# Designing a minibinder against an acyl-CoA thioesterase

The target is an acyl-CoA thioesterase from Acidobacteriota.

Target sequence: MGIVYHGAYVSWFEVARTEYCRAAGFPYRRMEDSGLLILVTRVECVYRRPARYDDRVLVRARVTELASRGLAFAYDVLDENGRRLADGASRHVFADVKGRPARAPEEVLEVLERFRGA

Starting binder sequence: MKIFISKYGLAILRDDGSFVLALKVGKKPKKPKPPFPPLVKSEKDRKKLLKKYPKELKKIAKEFAKVTGEDYEEIDAILFGNKKDNLEVIF

A model of the two together, with the target as the first chain:
Amino acid sequence: MGIVYHGAYVSWFEVARTEYCRAAGFPYRRMEDSGLLILVTRVECVYRRPARYDDRVLVRARVTELASRGLAFAYDVLDENGRRLADGASRHVFADVKGRPARAPEEVLEVLERFRGA
Amino acid sequence: MKIFISKYGLAILRDDGSFVLALKVGKKPKKPKPPFPPLVKSEKDRKKLLKKYPKELKKIAKEFAKVTGEDYEEIDAILFGNKKDNLEVIF
Repeated sequence: MGIVYHGAYVSWFEVARTEYCRAAGFPYRRMEDSGLLILVTRVECVYRRPARYDDRVLVRARVTELASRGLAFAYDVLDENGRRLADGASRHVFADVKGRPARAPEEVLEVLERFRGA
Repeated sequence: MKIFISKYGLAILRDDGSFVLALKVGKKPKKPKPPFPPLVKSEKDRKKLLKKYPKELKKIAKEFAKVTGEDYEEIDAILFGNKKDNLEVIF
């Protein structure tokens, strides 16, 4: 049973972030269809304890910054007993489909802000 | 709180805006897997999932309770009981 490669945690952050947006009502596909991309500009991960293949992990995510031009997330990766395996953060900018800076529509910001503070 | 069933697994959104997703660690470098088969495509699939994997879902519910401090009985009521309005399937 191998130890998970350190880069896999970034993919877990991505899944949690995309599922957060889906749960809020704006899945990435819908955003992309409307011409809005969320591009990662920075990722941090602090590794505390190893995870192994076939383990269950709990990825906790929350929005820490939200503005018309971008947002930030914070993450924890926990084992099934609540022990912290890793923690991290990511920063994002909104962009058009050509990758140029863009403002998120107010509808998107309102949904994310309301869902965040529910 | 709300509970979500998605193709990646089970998730809880707390009233403070924190979101917890239960994932099964997959082999590298691919994306993680759900802790149960990703068969949910409709509300009918939700009922089938709850019926087929009750032990696994209750185990994840206990993990959510431990990690978040939420009441296990509340999570159980959303999944299996009389608070199903707080349960949503997302695609």

All structures and binding effects described here are computed predictions, not measurements.

## The binder's strands and loops

Is the interaction likely to be reinforced by Asp16→Ala + Leu23→Tyr + Lys28→Gln? Leu23, in the binder's third strand, rests against target Trp12, Val15 and Val59 and pairs its backbone with Val57. Binder Asp16 grazes target Arg116, and Lys28 has no lasting contact.

No, it is likely to be badly undermined, and no reliable bound structure emerges. Tyrosine may fit leucine's site poorly, although the three substitutions cannot be separated. The starting design remains the parent, the best so far, on which each new design is built.

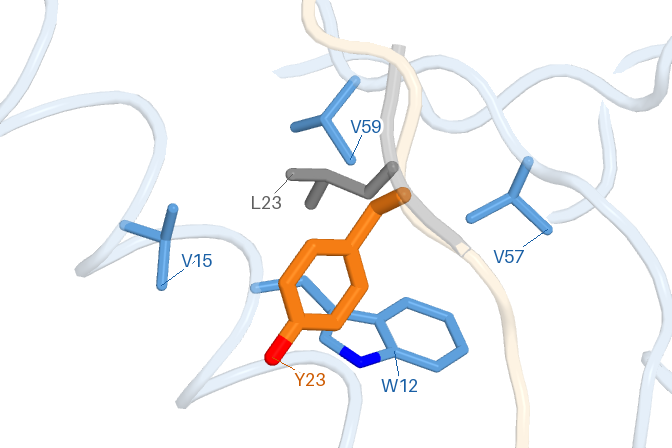
Binder Leu23→Tyr is shown with the old side chain gray, the new one orange, and target Trp12, Val15, Val57 and Val59 blue. Here and below, any dashes link polar atoms that lie close in one sampled model; the text follows the consensus of the predictions, so the two can differ.

Does Leu23→Glu + Glu63→Asn + Ile90→Pro raise predicted binding? Besides the same leucine, this replaces binder Glu63, which forms a salt bridge with target Arg56, and binder Ile90, which lies against target Arg22 and Ala23.

It doesn't; predicted binding falls steeply, and the binder's placement becomes uncertain. A charge among nonpolar side chains is a plausible cause, though the other substitutions may contribute.

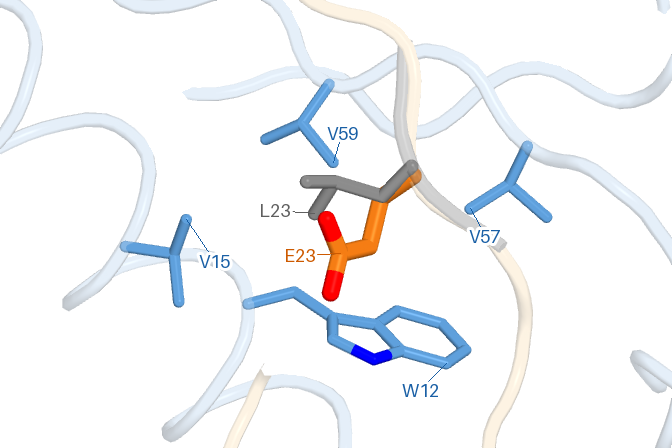
Binder Leu23→Glu is shown with target Trp12, Val15, Val57 and Val59.

Is Leu23→Asp alone, facing target Trp12, Val15 and Val59, likely to harm binding?

Yes, it is likely to be very harmful, leaving no dependable model of the complex. Here the effect belongs to one position. Aspartate probably pays to shed its water while offering little of leucine's nonpolar surface.

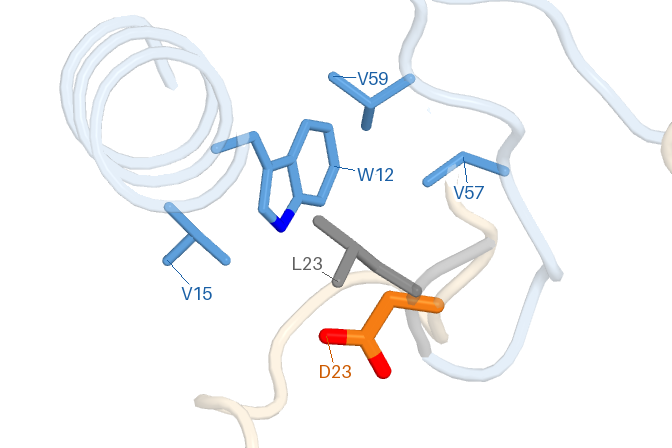
Binder Leu23→Asp is shown with target Trp12, Val15, Val57 and Val59.

Would Phe4→Ala + Phe19→His + Lys31→Pro be expected to reinforce the interaction? Binder Phe4 touches target Ala23 and Phe115. Binder Phe19 lies against target Glu19 and Tyr20 and pairs its backbone with Ala61, while binder Lys31 has no regular partner.

No, it is likely to be severely undermined, with no trustworthy bound arrangement. Losing both phenylalanines may remove too much hydrophobic packing.

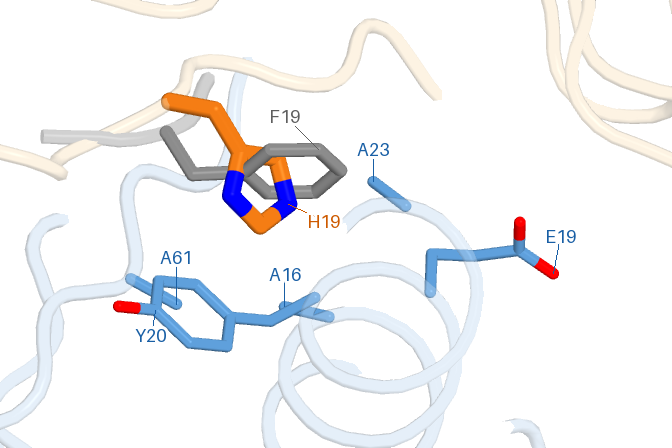
Binder Phe19→His is shown with target Ala16, Glu19, Tyr20, Ala23 and Ala61.

Does Phe91→Tyr raise predicted binding? This residue ends the binder, and its backbone hydrogen-bonds to target Arg22.

It does in the model, and this design becomes the parent. Tyr91 keeps the same backbone bond and its hydroxyl finds no evident target partner, so the contacts do not explain the gain.

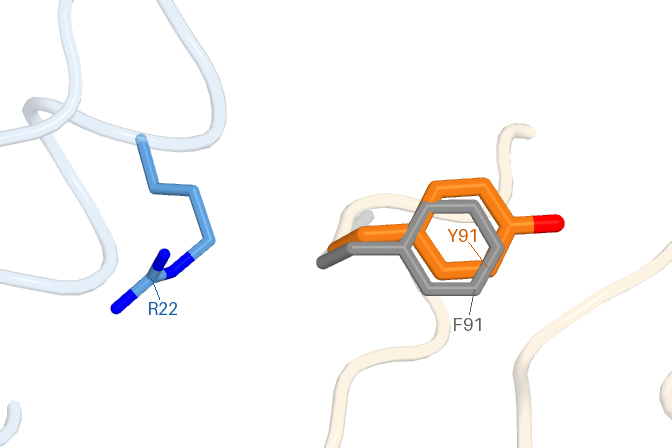
Binder Phe91→Tyr is shown with target Arg22.

Is Asp16→Arg + Val25→Asn + Glu63→Lys likely to harm binding? Binder Val25 nestles against target Trp12, Tyr53 and Val57, with backbone bonds to Asp54 and Asp55. Binder Asp16 only skims the target, and Glu63 bridges to target Arg56.

Yes, the predicted harm is large, and the binder cannot be placed reliably. Polar asparagine may suit valine's nonpolar surroundings poorly, but either charge reversal could also matter.

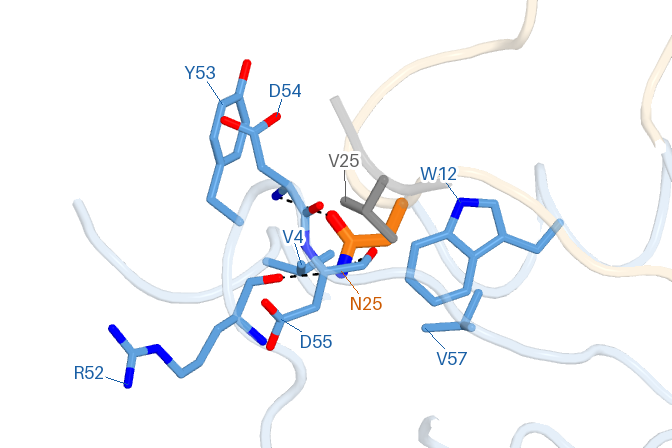
Binder Val25→Asn is shown with target residues including Trp12, Tyr53, Asp54, Asp55 and Val57.

## The helix facing target Arg56

Is the interaction likely to be reinforced by Glu63→Arg alone? This glutamate, in the binder's second helix, lies near both the attracting Arg56 and the repelling Glu80 of the target.

No, it is likely undermined. Arg63 touches both residues but puts a positive charge beside target Arg56, which also loses its packing with binder Ile60. Repulsion in place of attraction is a reasonable explanation.

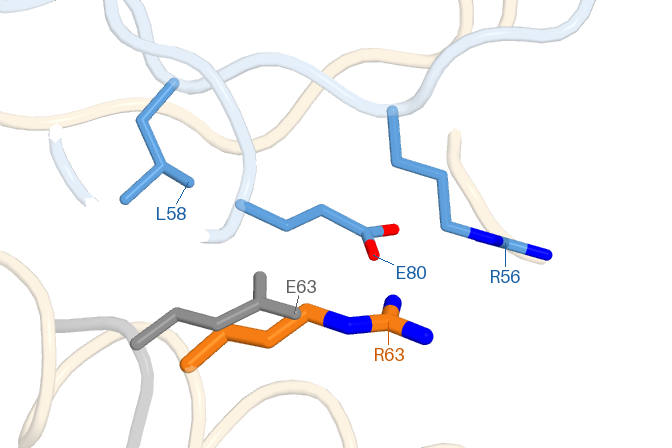
Binder Glu63→Arg is shown with target Arg56, Leu58 and Glu80.

Does Leu13→Ile + Glu63→Lys + Tyr91→Trp raise predicted binding? In the parent, these positions contact target Phe115, Arg56 with Glu80, and Arg22, respectively.

It doesn't; the prediction is lower. Binder Ile13 and Trp91 preserve the old contacts, while Lys63 switches the salt bridge to target Glu80, and binder Ile60 again leaves target Arg56. The resemblance to the arginine design suggests that positive charge suits position 63 poorly, even with an acidic partner.

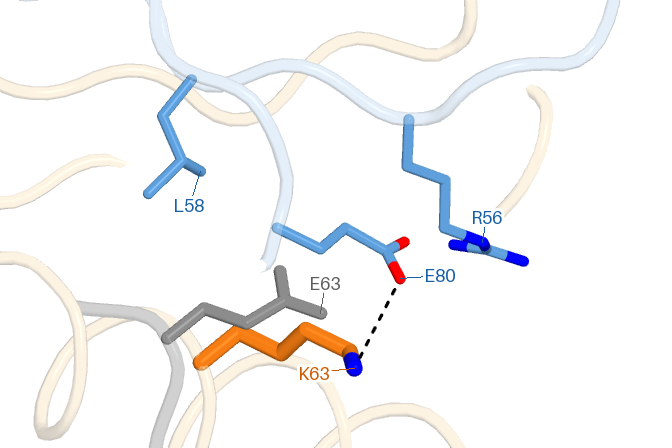
Binder Glu63→Lys is shown with target Arg56, Leu58 and Glu80.

## Along the paired strands

Is Phe4→Tyr + Lys24→Pro + Val25→Pro likely to harm binding? Binder Phe4 meets target Ala23 and Phe115. Binder Lys24 brushes target Asp54 through Arg56, and binder Val25 bonds to the backbone of target Asp54 and Asp55.

Yes, it is likely harmful. Tyr4 retains only target Ala23, Pro24 has no stable contact, and Pro25 touches the target aspartates without those backbone bonds. Proline lacks an amide hydrogen, so it probably disrupts strand pairing, despite a new backbone bond between binder Gly26 and target Tyr53.

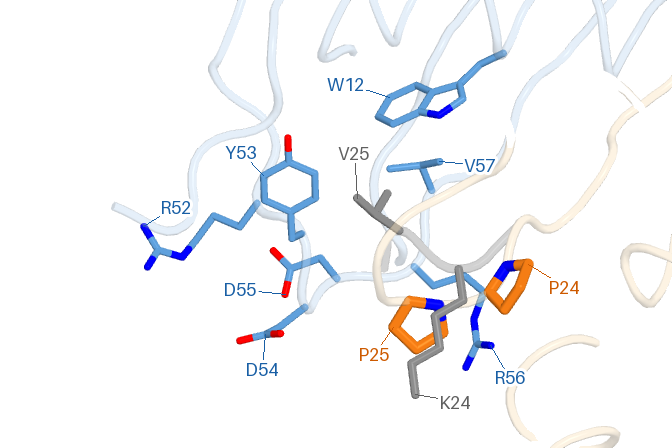
Binder Lys24→Pro + Val25→Pro is shown with target Trp12 and Arg52 through Val57.

Should Asp15→Glu + Phe19→Tyr + Glu56→Gln be expected to reinforce the interaction? Binder Asp15 grazes the end of the target chain, binder Phe19 rests on target Glu19 and Tyr20, and binder Glu56 forms a salt bridge with target Arg56.

No, it is likely to be greatly undermined. Tyr19 adds contacts with target Ala23 and Phe115, but Gln56 loses the bridge, and binder Leu21 and Pro32 leave target Val15. These losses, or the cost of burying a hydroxyl, may outweigh the added packing.

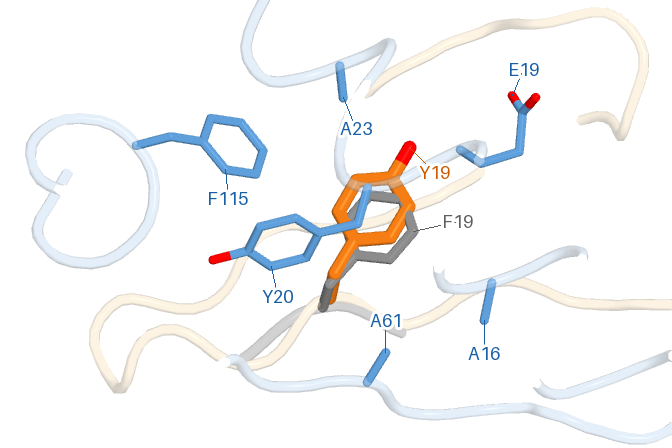
Binder Phe19→Tyr is shown with target Ala16, Glu19, Tyr20, Ala23, Ala61 and Phe115.

Does Arg14→Thr + Leu21→Ile + Lys24→Gln raise predicted binding? Binder Leu21 touches target Val15 and Glu19 and pairs with the Val59 backbone. Binder Arg14 has no lasting contact, and Lys24 only brushes target Asp54 through Arg56.

It does, by computation, and all three substitutions are carried forward. Ile21 keeps the pairing and trades target Val15 for Ala16, Gln24 hydrogen-bonds to the backbone of target Asp54 and Asp55, and Thr14 stays clear. The new bonds, altered packing or reduced positive charge near the target's arginines could each help.

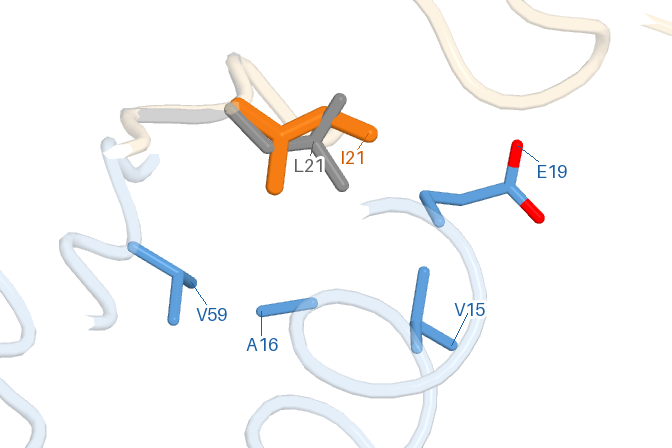
Binder Leu21→Ile is shown with target Val15, Ala16, Glu19 and Val59.

## Around target Glu80 and Phe115

Is Phe4→Ala + Glu63→Gly + Lys66→Asn likely to harm binding? The old residues contact target Ala23 with Phe115, Arg56 with Glu80, and Asn81, respectively.

Yes, it is likely to be very harmful. Ala4 loses the target and Gly63 hardly reaches it, although Asn66 gains a bond to the backbone of target Glu80. The missing ring and a helix-loosening glycine are both plausible causes.

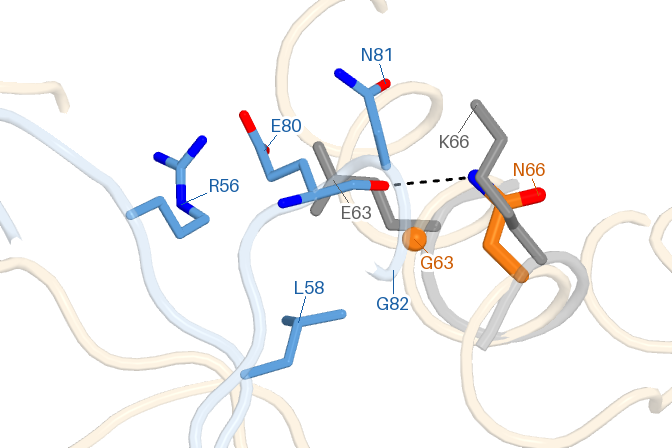
Binder Glu63→Gly + Lys66→Asn is shown with target Arg56, Leu58, Glu80, Asn81 and Gly82.

Is the interaction likely to be reinforced by Gly26→Pro + Lys28→Asp + Glu63→Ser? Binder Gly26 skims target Tyr53, binder Lys28 has no regular partner, and Glu63 still sits by target Arg56 and Glu80.

Yes, it is likely reinforced, and this becomes the parent. Ser63 hydrogen-bonds to the backbone of target Glu80, Pro26 makes a backbone bond with target Asp54, and binder Pro29 settles against target Tyr53. Asp28 remains unengaged. Relief of repulsion from Glu80, or a stiffer loop, may more than repay the lost salt bridge.

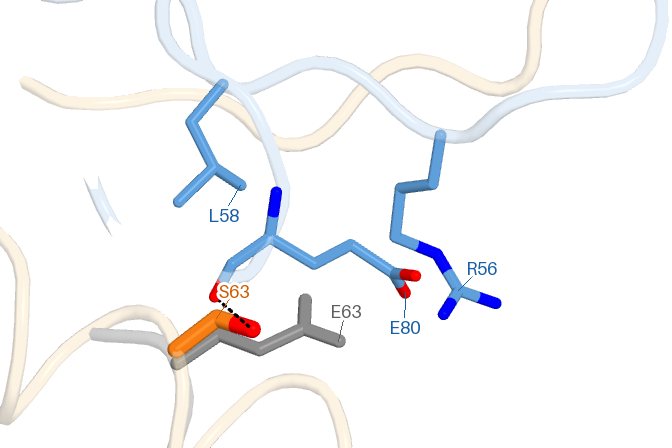
Binder Glu63→Ser is shown with target Arg56, Leu58 and Glu80.

Does Leu13→Gln + Lys31→Leu + Phe64→Ile raise predicted binding? Binder Leu13 leans on target Phe115, binder Lys31 has no stable contact, and Phe64 lightly touches target Leu58.

It doesn't; predicted binding drops sharply. Gln13 keeps target Phe115 and bonds to its backbone, Leu31 grazes target Val15, and Ile64 packs against target Leu58. Binder Ser63, however, loses its bond to target Glu80, perhaps because replacing the neighboring ring shifts the helix.

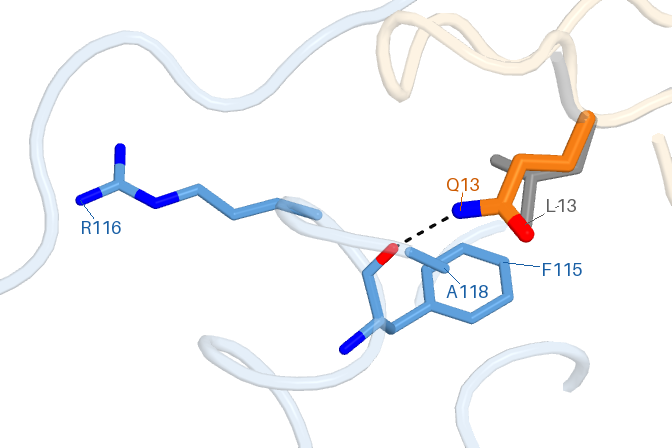
Binder Leu13→Gln is shown with target Phe115, Arg116 and Ala118.

Is Leu13→Gln + Lys44→Glu + Lys59→Glu likely to harm binding? Along with that leucine, this changes binder Lys44, which has no steady target partner, and Lys59, which lies near the like-charged target Arg56.

No, it is likely neutral, and the parent stays. Gln13 again bonds to target Phe115, and Glu59 forms a salt bridge with target Arg56. Such polar contacts may gain little over interactions with water.

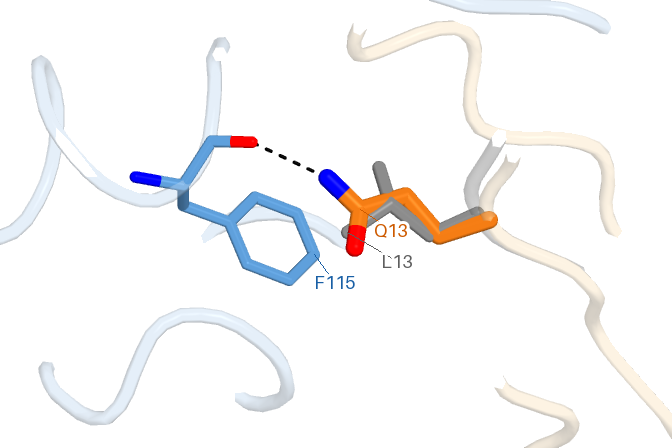
Binder Leu13→Gln is shown beside target Phe115.

Is Leu13→Gln by itself, next to target Phe115, likely to reinforce the interaction?

No, it is likely left about as it is, and the substitution is not kept. Glutamine retains the packing and adds the bond to the target backbone, perhaps just offsetting its greater polarity. The earlier sharp drop therefore points toward Lys31→Leu, Phe64→Ile or an effect of the combination.

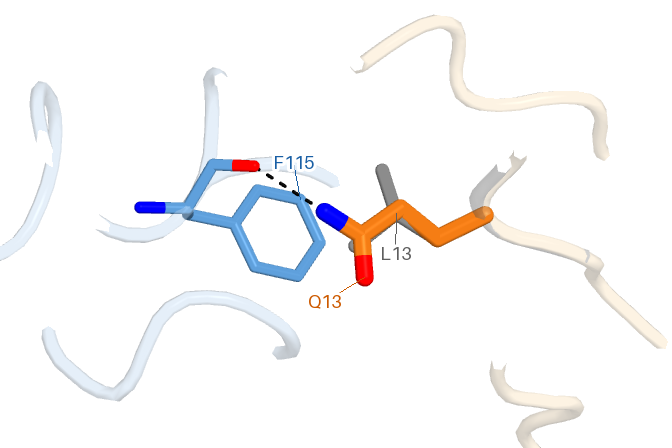
Target Phe115 is shown with binder Leu13→Gln.

## The third strand and its neighbors

Does Val25→Pro + Pro26→Ser + Phe64→Ile raise predicted binding? Binder Val25 lies against target Trp12, Tyr53 and Val57 and bonds to the backbone of Asp54 and Asp55. Binder Pro26 also bonds to target Asp54, and binder Phe64 grazes target Leu58.

It doesn't; modelled binding falls. Pro25 packs against target Val4, Trp12 and Tyr53, while binder Ser26 and Ile64 make only glancing contacts. The backbone bonds at positions 25 and 26 disappear, again suggesting that proline at 25 frays the pairing.

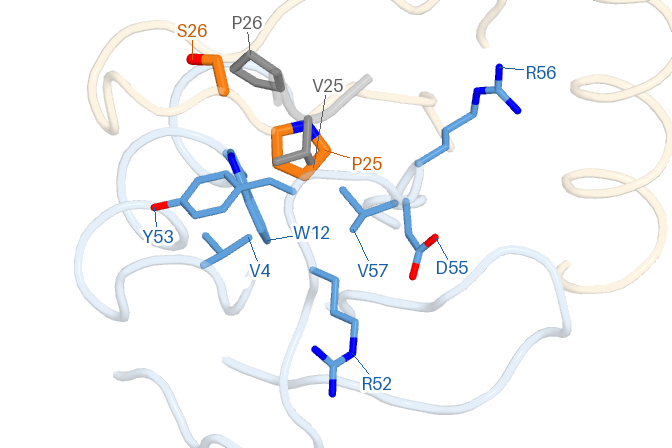
Binder Val25→Pro + Pro26→Ser is shown with target residues including Val4, Trp12, Tyr53, Asp55 and Val57.

Is Phe19→Ile + Lys59→Arg + Tyr91→Arg likely to harm binding? Binder Phe19 now covers target Glu19, Tyr20 and Ala23. Binder Lys59 sits near target Arg56, and binder Tyr91 just reaches target Arg22.

Yes, it is likely harmful. Arg59 gains a salt bridge with target Glu80, but binder Ile19 and Ile90 no longer pack against target Ala23, and binder Phe4 leaves target Phe115. The ring at 19 may hold this hydrophobic cluster together.

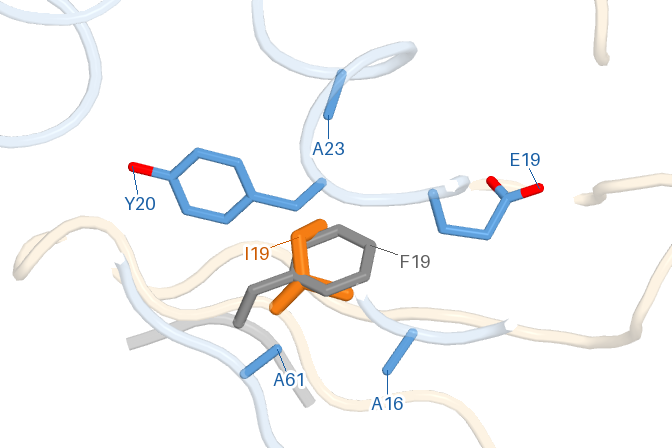
Binder Phe19→Ile is shown with target Ala16, Glu19, Tyr20, Ala23 and Ala61.

Is the interaction likely to be reinforced by Lys7→Ile + Leu23→Tyr + Ile60→Phe? Binder Lys7 lies near the like-charged target Arg22, binder Leu23 against target Trp12, Val15 and Val59, and binder Ile60 against target Arg56.

No, it is likely undermined. Ile7 has no lasting contact, and Phe60 stays on target Arg56. Tyr23 keeps its backbone pairing and touches target Trp12 and Val57 but loses Val15 and Val59, suggesting a poorer fit than leucine's, though its effect is not isolated.

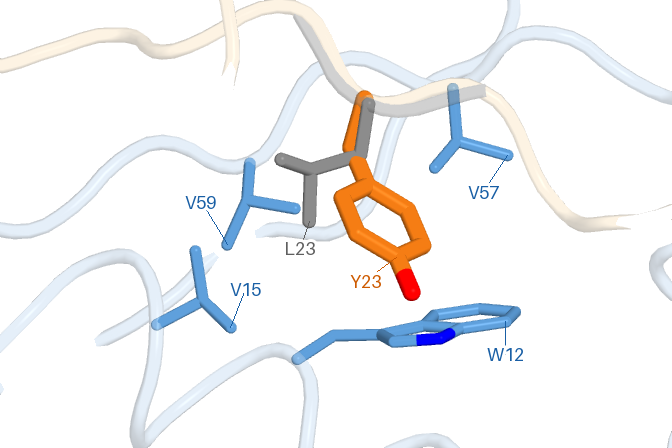
Binder Leu23→Tyr is shown with target Trp12, Val15, Val57 and Val59.

## The whole interface

The best design carries Arg14→Thr + Leu21→Ile + Lys24→Gln + Gly26→Pro + Lys28→Asp + Glu63→Ser + Phe91→Tyr. It is predicted to bind far better than the starting design, with a confidently modelled interface.

Final binder sequence: MKIFISKYGLAILTDDGSFVIALQVPKDPKKPKPPFPPLVKSEKDRKKLLKKYPKELKKIAKSFAKVTGEDYEEIDAILFGNKKDNLEVIY

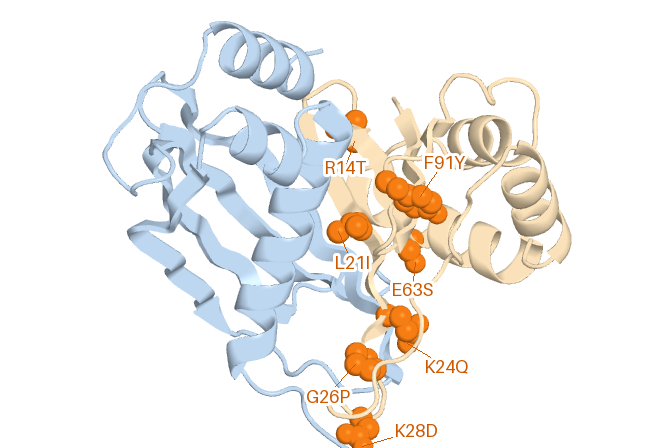
The final complex is shown with the target pale blue, the binder pale orange, and side chains that differ from the start as orange spheres.

The predictions favor a binder strand whose positions 19, 21, 23 and 25 pair with the target backbone from Ala61 to Asp54 and present nonpolar side chains: phenylalanine, isoleucine, leucine and valine in the best design. They also favor keeping binder Phe4 against target Ala23 and Phe115, and more tentatively binder Phe64. Binder position 13 accepts leucine or glutamine.

At the polar margins, the favored design has neutral hydrogen-bonding side chains at binder positions 24 and 63 and proline at 26, though each arrives with other substitutions. Tyrosine at 91 is favored on its own, for no visible reason. The predictions argue against acidic or bulky aromatic residues at binder position 23, proline at 25 and positive charge at 63, and they do not reward an added salt bridge or hydrogen bond automatically.